Target, an HTH cro/C1-type domain-containing protein from bacteria: MGKEIRLKFGRRIRRLREKKGWTQEELAYRAGLAVRQVQYLESKNPSPAKIDTIEMIAKAFGISCSRLLDL

Starting antibody Fv, numbered sequentially along each chain: VH: EVQLLESGGGLVQPGGSLRLTCATSGFTSKNVILSWVRQAPGKGLEWVSSYLLSGSKTYYADSVKGRFTISRDNSKSTLSLHMNSLRAEDSALYFCAKFELGDEPGTYSMSWGQGTLVTVSS VL: DIQMTQSPSTLSASVGDRVTITCRASQSINIHLAWYQQKPGKAPKLLIYTASNLQSGVPSRFSGSGSGTEFTLTISSLQPDDFATYYCQHHDFGSYTFGQGTKVEIK

Structure prediction before any mutation:
């Protein structure tokens, strides 16, 4: 359960940023995250995302948290 | 320690060409954006072009598109700006600048060279 | 294209004054704004990044605020070293736009 949703979230982030033409570095800058945080979220073994991290990523994409979490 | 050193400025006639170079510290981090920013005498700062090491992307200000080309030689750790079809309004002090994302969330640094002067005059 | 407009263009002030410089973006830039100080013949110096974060080594009398389209640089008590030109800059990860600058002069 937990690993499956984290993998889905990582793939959603990747799809959204690639649609914008953004590298992981660009997403990190726009979200106010470290590059390693983005790398880990998109990785094969992702950690859980904090609610604050979800909000920061959603703001970077210009969408709501509910839209970001539409996995 | 000096990380950015511009060279290649000089006097050139309108329509001419010039190649600026910026010696950069030997780094290959994807967290870096290298840029050219210019300042005409007594005027403000104007961004010219950027080279994003991440993805090897390039960006240009509208005022220089089609005339200027930014490039990087990773083996020599140099950034170049090839300027063609130069105009009087291109006369400026040209700075090389480095943006680098920090290790901590939301942090970054900016480093600047001292600039190289380009004068376009008949 | 995003335009950055600073006000005022020139500001005369005395040591000890509170100084406020405003930067307006033509559309929302979230918090991706930086403030720079530049003295004649020198390269710009980063003061504030991401609208409100003070760069290491910059005196605490400098502060930044704002988000979206309106941003402010404040010097709480002007010092002799602070007479310079100040620029706001939108940092769009590879594209930059500078405001036209604000010259802070001695009264």
């Amino acid at each position: 359960m937990g690993k499956e949703i984290r993998l889905k979230f990582g793939r959603r982030i990747r799809r959204l940023r690639e649609k914008k033409g953004w590298t992981q570095e660009e997403l990190a800058y726009r979200a106010g995250l470290a590059v390693r945080q983005v790398q880990y979220l998109e990785s094969k073994n992702p950690s859980p995302a904090k609610i604050d991290t979800i909000e920061m990523i959603a703001k970077a994409f210009g969408i709501s948290c509910s839209r970001l979490l539409d996995l | 320690e000096v990380q950015l050193l511009e060279s290649g400025g000089g006097l050139v006639q309108p329509g001419g060409s010039l190649r600026l170079t910026c010696a950069t510290s030997g780094f290959t981090s994807k967290n870096v954006i290298l840029s050219w920013v210019r300042q005409a005498p007594g005027k403000g700062l104007e961004w010219v072009s950027s080279y994003l090491l991440s993805g090897s992307k390039t960006y240009y200000a509208d005022s220089v598109k089609g005339r200027f080309t930014i490039s990087r030689d990773n083996s020599k750790s140099t950034l170049s700006l090839h300027m063609n079809s130069l105009r009087a309004e291109d006369s400026a002090l040209y700075f090389c600048a480095k943006f680098e994302l920090g290790d901590e969330p939301g942090t970054y640094s900016m480093s600047w060279g001292q600039g190289t002067l380009v004068t376009v005059s008949s | 294209d995003i335009q950055m407009t600073q006000s005022p263009s020139t500001l005369s002030a005395s040591v000890g004054d509170r100084v406020t410089i405003t930067c307006r973006a033509s559309q929302s830039i979230n918090i991706h704004l930086a403030w720079y100080q530049q003295k004649p013949g020198k390269a710009p110096k980063l003061l504030i990044y991401t609208a409100s974060n003070l760069q290491s080594g910059v005196p605490s009398r400098f502060s930044g605020s704002g988000s979206g389209t309106e941003f402010t640089l404040t010097i709480s008590s002007l010092q002799p070293d602070d007479f310079a030109t100040y620029y706001c800059q939108h940092h769009d990860f590879g594209s930059y736009t500078f405001g036209q600058g604000t010259k802070v002069e001695i009264k």

All structures and binding outcomes here are computer predictions, not measurements.

## Candidate 1

According to the structural model, heavy Y108->F greatly decreases binding. In CDR-H3, Y108 rests against target Y29; without its hydroxyl, no reliable pose emerges. That hydroxyl makes no evident hydrogen bond to the target, so the contacts leave the loss unexplained. The starting design remains the current lead.

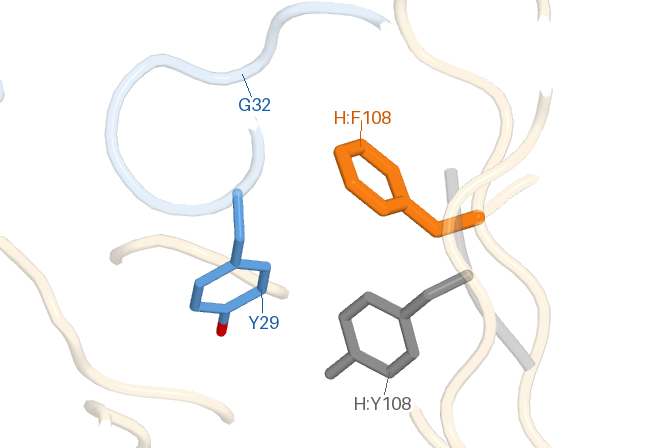
Heavy Y108->F near target Y29 and G32, with the old side chain gray, the new one orange and target residues blue. Throughout, dashed lines are the polar contacts of just the one model drawn; the text counts only contacts that most of the models share.

## Candidate 2

With heavy L101->V/D103->K and light H32->Y/F93->I, the binder's hold is predicted to loosen. Heavy V101 and light I93 both lose touch with target E25, and light Y32 no longer lies against target Y29. The pose shifts, and heavy S54 loses its hydrogen bonds to target T23 and E25. Smaller side chains may cover this helix less well, but no replacement is tested alone.

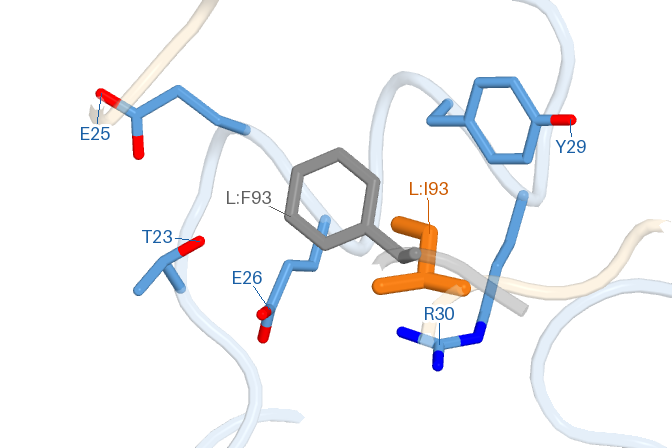
Light F93->I with target E25, E26, Y29 and R30.

## Candidate 3

For heavy L101->F/P105->G and light I31->K/H91->D, the predicted binding outlook is strongly negative. Heavy F101 loses the leucine's contacts with target E25 and Y29, while heavy G105 only grazes target L33, where proline covered L33 and A34. Light D91 keeps just its backbone hydrogen bond to target Y29. The lost nonpolar contact probably outweighs a new salt bridge from heavy K57 to target E26.

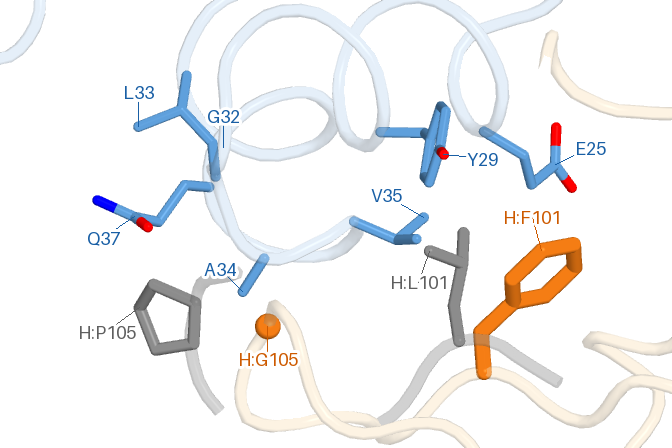
Heavy P105->G/L101->F with target E25, Y29, L33 and A34.

## Candidate 4

Heavy N31->Y with light F93->W is expected to strengthen binding. In CDR-H1, the asparagine only brushed target E25 and V35; tyrosine lies against both and hydrogen-bonds to target Q39. In CDR-L3, tryptophan covers target E25, E26 and Y29 as before, with a larger ring. These gains seem to outweigh heavy S54's lost hydrogen bond to target T23. Both replacements enter the current lead.

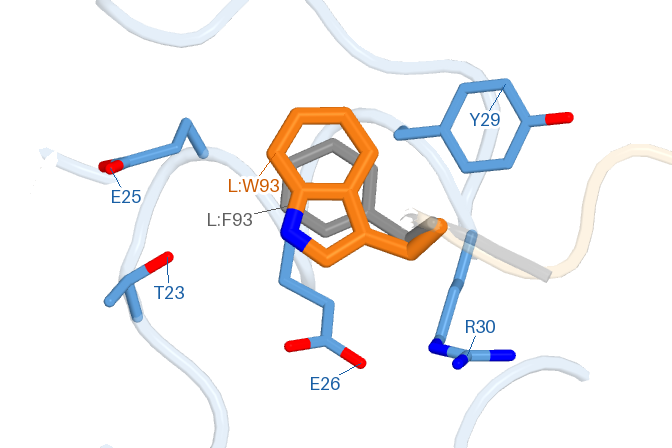
Light F93->W with target E25, E26 and Y29.

## Candidate 5

The model has light H91->N increasing binding. This CDR-L3 position keeps its backbone hydrogen bond and packing with target Y29 but gives up the side-chain hydrogen bond, and heavy Y108 also loses contact with Y29. The contacts do not explain the gain, though a small neutral amide may fit more comfortably. This becomes the current lead.

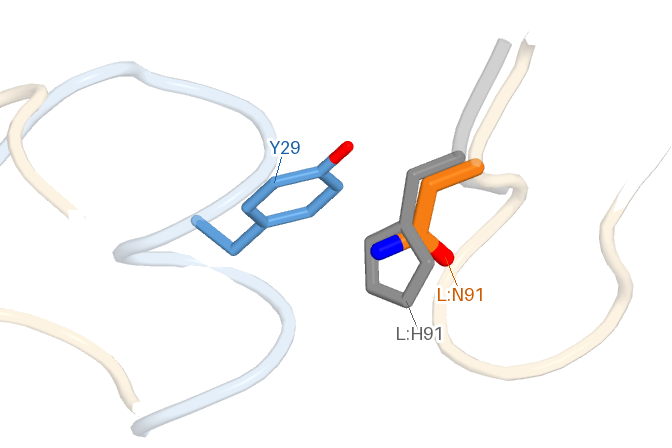
Light H91->N beside target Y29.

## Candidate 6

Given heavy S54->D and light D92->Y, the predicted hold loosens sharply. No dependable pose remains. Heavy S54, in CDR-H2, hydrogen-bonds to target E25, which could repel an aspartate. Light D92, in CDR-L3, forms a salt bridge with target R30 that tyrosine cannot make. Either change could be responsible.

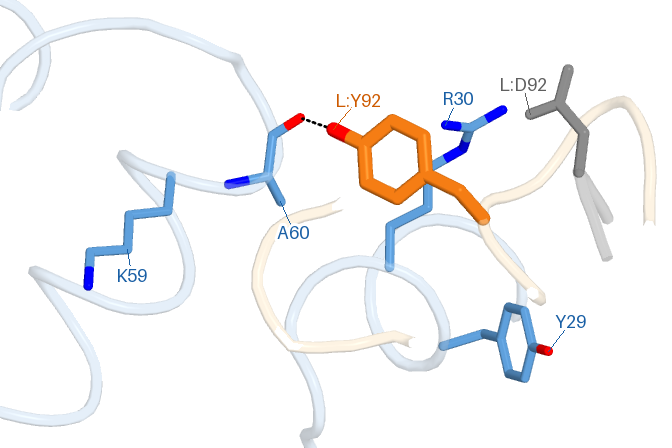
Light D92->Y with target Y29, R30 and K59.

## Candidate 7

The computed outlook for heavy S54->N is roughly neutral. Asparagine preserves the hydrogen bond to target E25 and adds some packing there, suggesting that either neutral donor serves. The current lead keeps serine.

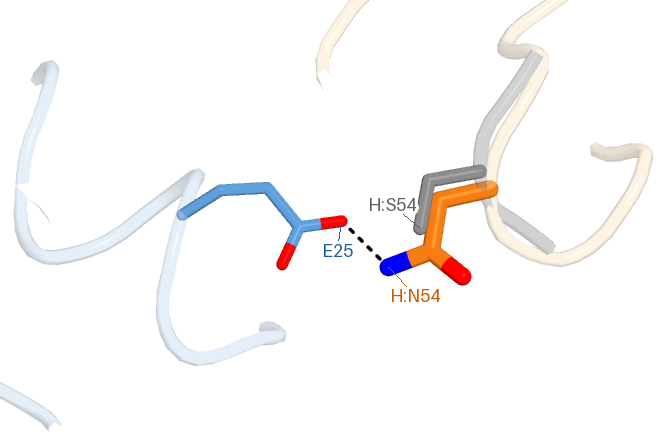
Heavy S54->N beside target E25.

## Candidate 8

What heavy F99->I/L101->F/P105->I and light D92->N do to predicted binding is weaken it severely. The model cannot place the binder with confidence. The replacements alter heavy F99 and L101 against target Y29, heavy P105 against target L33 and A34, and the charge facing target R30, so their effects cannot be separated.

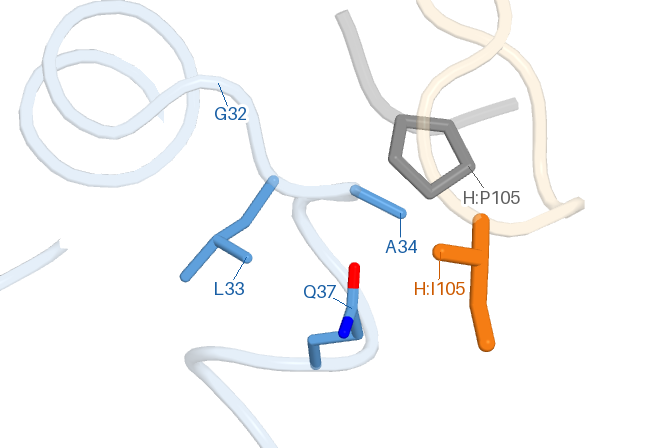
Heavy P105->I with target G32, L33, A34 and Q37.

## Candidate 9

According to the model, heavy S54->T/K57->R and light N30->S/D92->N greatly reduce binding. Again no pose is trustworthy. Heavy K57 and light N30 had only faint contacts, and threonine retains a hydroxyl for target E25. The likeliest cause is losing light D92's charge, which pairs with target R30.

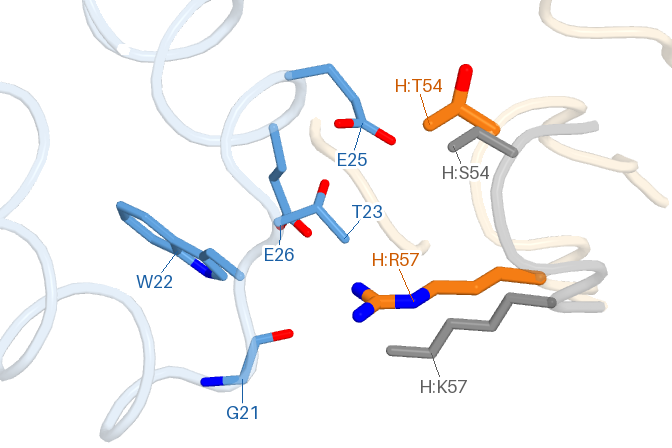
Heavy K57->R/S54->T, laid onto the earlier design's pose, with target G21, T23 and E25.

## Candidate 10

When heavy F99->Y and light D92->N are present, the hold is expected to loosen drastically. The pose is once more uncertain. Heavy F99 sits against target Y29, where an added hydroxyl may not fit. Every candidate so far that removes light D92 loses its pose, implicating the salt bridge to target R30, although other replacements always come with it.

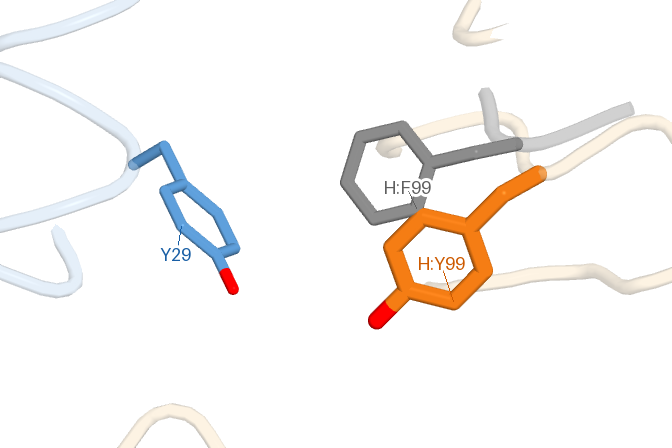
Heavy F99->Y, laid onto the earlier design's pose, beside target Y29.

## Candidate 11

For heavy G55->S/D103->R/E104->R/G106->R, the modelled outlook is positive. In CDR-H3, R106 lies against target G32, replacing the glycine's backbone hydrogen bond. Heavy R103 and R104 only skim target A34, as heavy S55 does target T23. Light H32 gains a hydrogen bond to the target Y29 backbone. The loop becomes much more positive yet forms no salt bridge, and no single replacement can be credited. All four join the current lead.

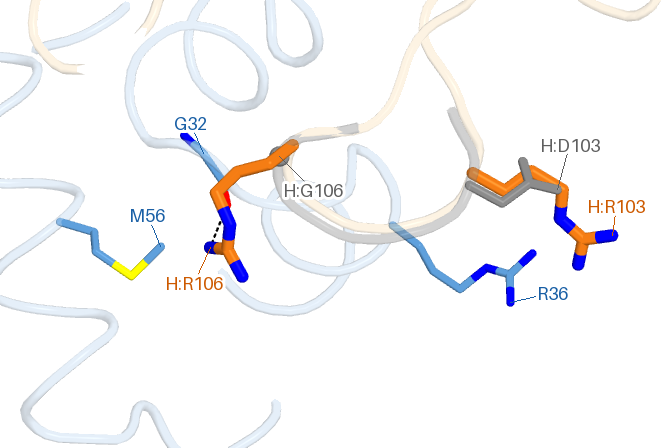
Heavy G106->R/D103->R with target G32, R36 and M56.

## Candidate 12

Heavy R103->Y is predicted to leave binding about as it is. Tyrosine trades a faint touch on target A34 for packing against target R36, to no clear benefit. The current lead stands.

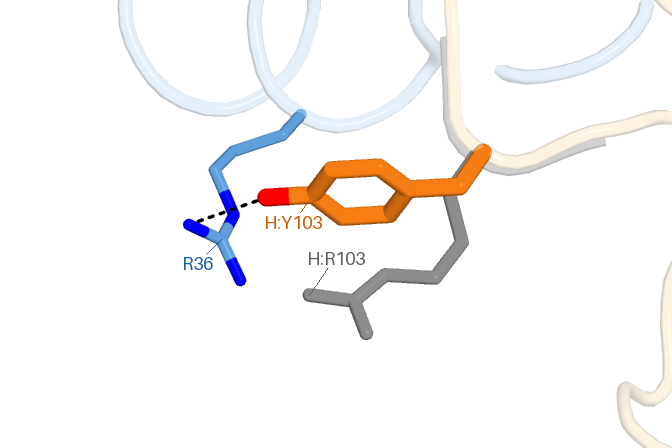
Heavy R103->Y beside target R36.

## Candidate 13

In the structural model, heavy R103->Q leaves binding essentially unaffected. Glutamine brushes target A34 just as arginine does. With tyrosine also tolerated, positive charge seems unnecessary here, though the current lead retains it.

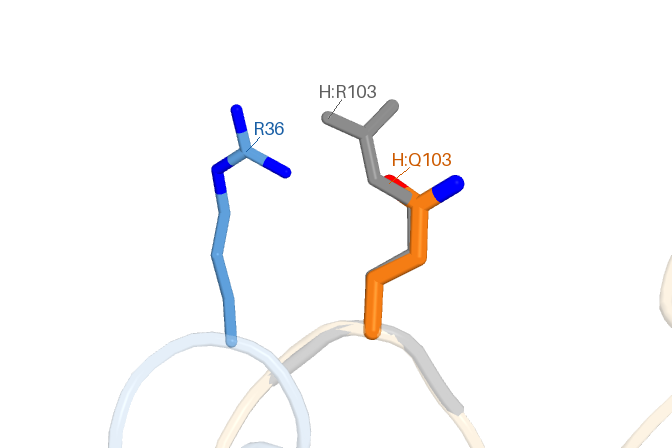
Heavy R103->Q near target R36.

## Candidate 14

With heavy Y31->E/S54->P/S55->T/R106->G in place, the predicted hold loosens. Heavy E31 hydrogen-bonds to target T23, but gives up target V35 and Q39 and brings a like charge close to target E25. Heavy P54 cannot donate serine's hydrogen bond to E25, and heavy G106 hardly reaches target G32. Each may contribute.

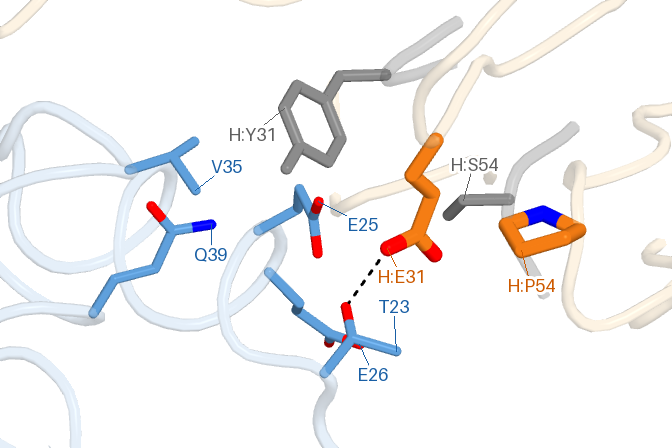
Heavy Y31->E/S54->P with target T23, E25, V35 and Q39.

## Candidate 15

The computed outlook for heavy Y31->F/R103->Y/R106->H and light N91->E is strongly negative. Heavy F31 still covers target E25 and V35 but lacks the hydroxyl for target Q39. Light E91 keeps its contacts with target Y29 while adding a charge there, and light H32 loses its bond to the Y29 backbone. Heavy R103->Y is neutral alone, so the cause probably lies among the others.

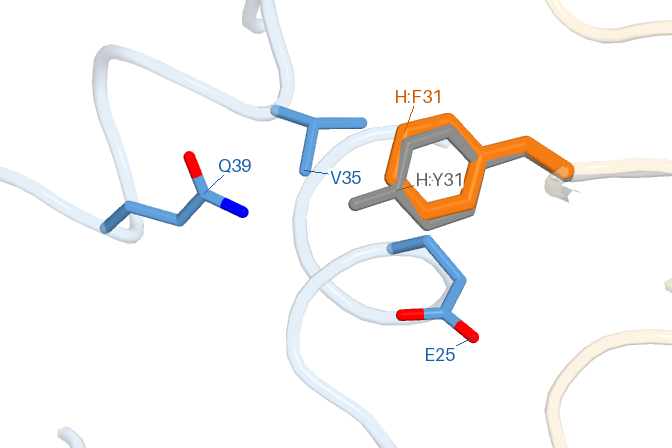
Heavy Y31->F with target E25, V35 and Q39.

## Candidate 16

Light N30->L is expected to make little difference to binding. In CDR-L1, asparagine grazes target R30 and K59, whereas leucine settles against K59. This contact appears peripheral, and the current lead is unchanged.

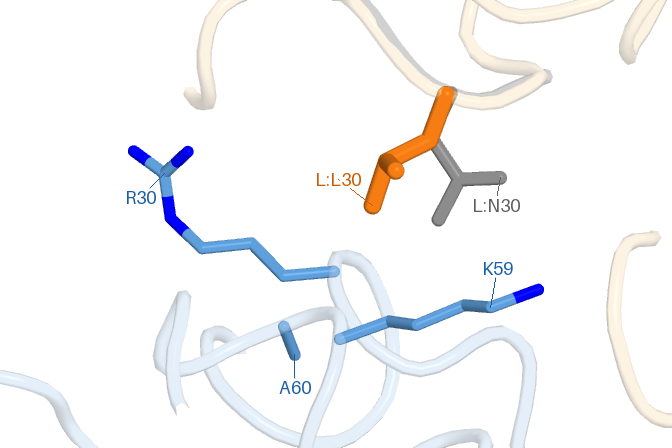
Light N30->L with target R30, K59 and A60.

## Candidate 17

According to the model, heavy K30->S/Y31->N/R106->F and light W93->F sharply decrease binding. Heavy N31 loses target V35 and Q39, while heavy F106 and light F93 keep their predecessors' partners. The pose shifts, breaking hydrogen bonds from heavy S54 to target E25 and from light H32 to the target Y29 backbone. Undoing both replacements from candidate 4 probably contributes.

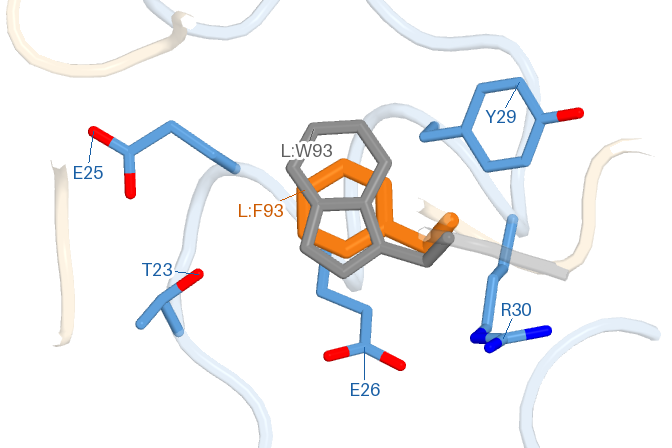
Light W93->F with target E25, E26 and Y29.

## Candidate 18

Provided heavy P105->V and light N91->F are present, the hold is predicted to loosen greatly. Valine swaps proline's close fit on target L33 and A34 for scattered, glancing contacts. Light F91 still meets target Y29, but hydrogen bonds from light H32 to the target Y29 backbone and from heavy K57 to the target G21 backbone disappear. A loop less constrained without proline, or crowding from the new ring, could explain this.

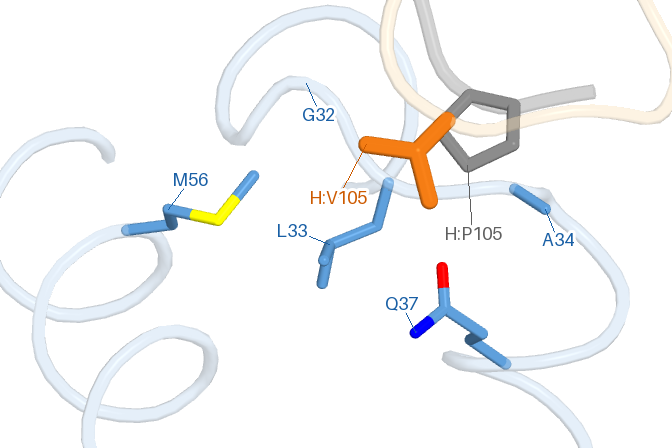
Heavy P105->V with target G32, L33, A34, Q37 and M56.

## What the target wants

The best design is candidate 11, predicted to bind far better than the start, with a confidently modelled interface. It carries heavy N31->Y/G55->S/D103->R/E104->R/G106->R and light H91->N/F93->W.

Final sequence: VH: EVQLLESGGGLVQPGGSLRLTCATSGFTSKYVILSWVRQAPGKGLEWVSSYLLSSSKTYYADSVKGRFTISRDNSKSTLSLHMNSLRAEDSALYFCAKFELGRRPRTYSMSWGQGTLVTVSS VL: DIQMTQSPSTLSASVGDRVTITCRASQSINIHLAWYQQKPGKAPKLLIYTASNLQSGVPSRFSGSGSGTEFTLTISSLQPDDFATYYCQHNDWGSYTFGQGTKVEIK

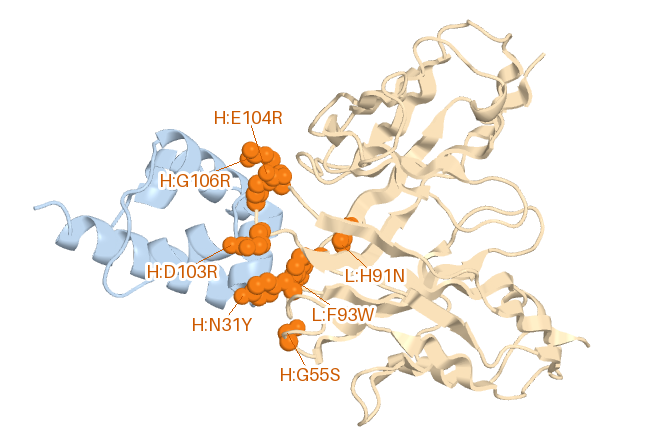
The final complex, target pale blue and binder pale orange, with side chains that differ from the start as orange spheres.

The predictions favor surrounding target Y29 with nonpolar side chains at heavy F99 and L101, a large aromatic at light W93 and a small neutral amide at light N91. Light H32 hydrogen-bonds to the backbone of target Y29 and R30, and the R30 side chain appears to need the negative charge of light D92.

Near target E25, they favor a neutral donor, serine or asparagine, at heavy 54, and tyrosine at heavy 31, which also reaches target V35 and Q39. Heavy K57 bonds to the target G21 backbone, while heavy P105 and R106 cover the target loop from G32 to A34. Heavy 103 and light 30 tolerate some variety.

The predictions argue against losing heavy Y108's hydroxyl. On evidence from combined replacements only, they also discourage removing light D92 or heavy P105, placing acids near target E25, and putting an acid or phenylalanine at light 91.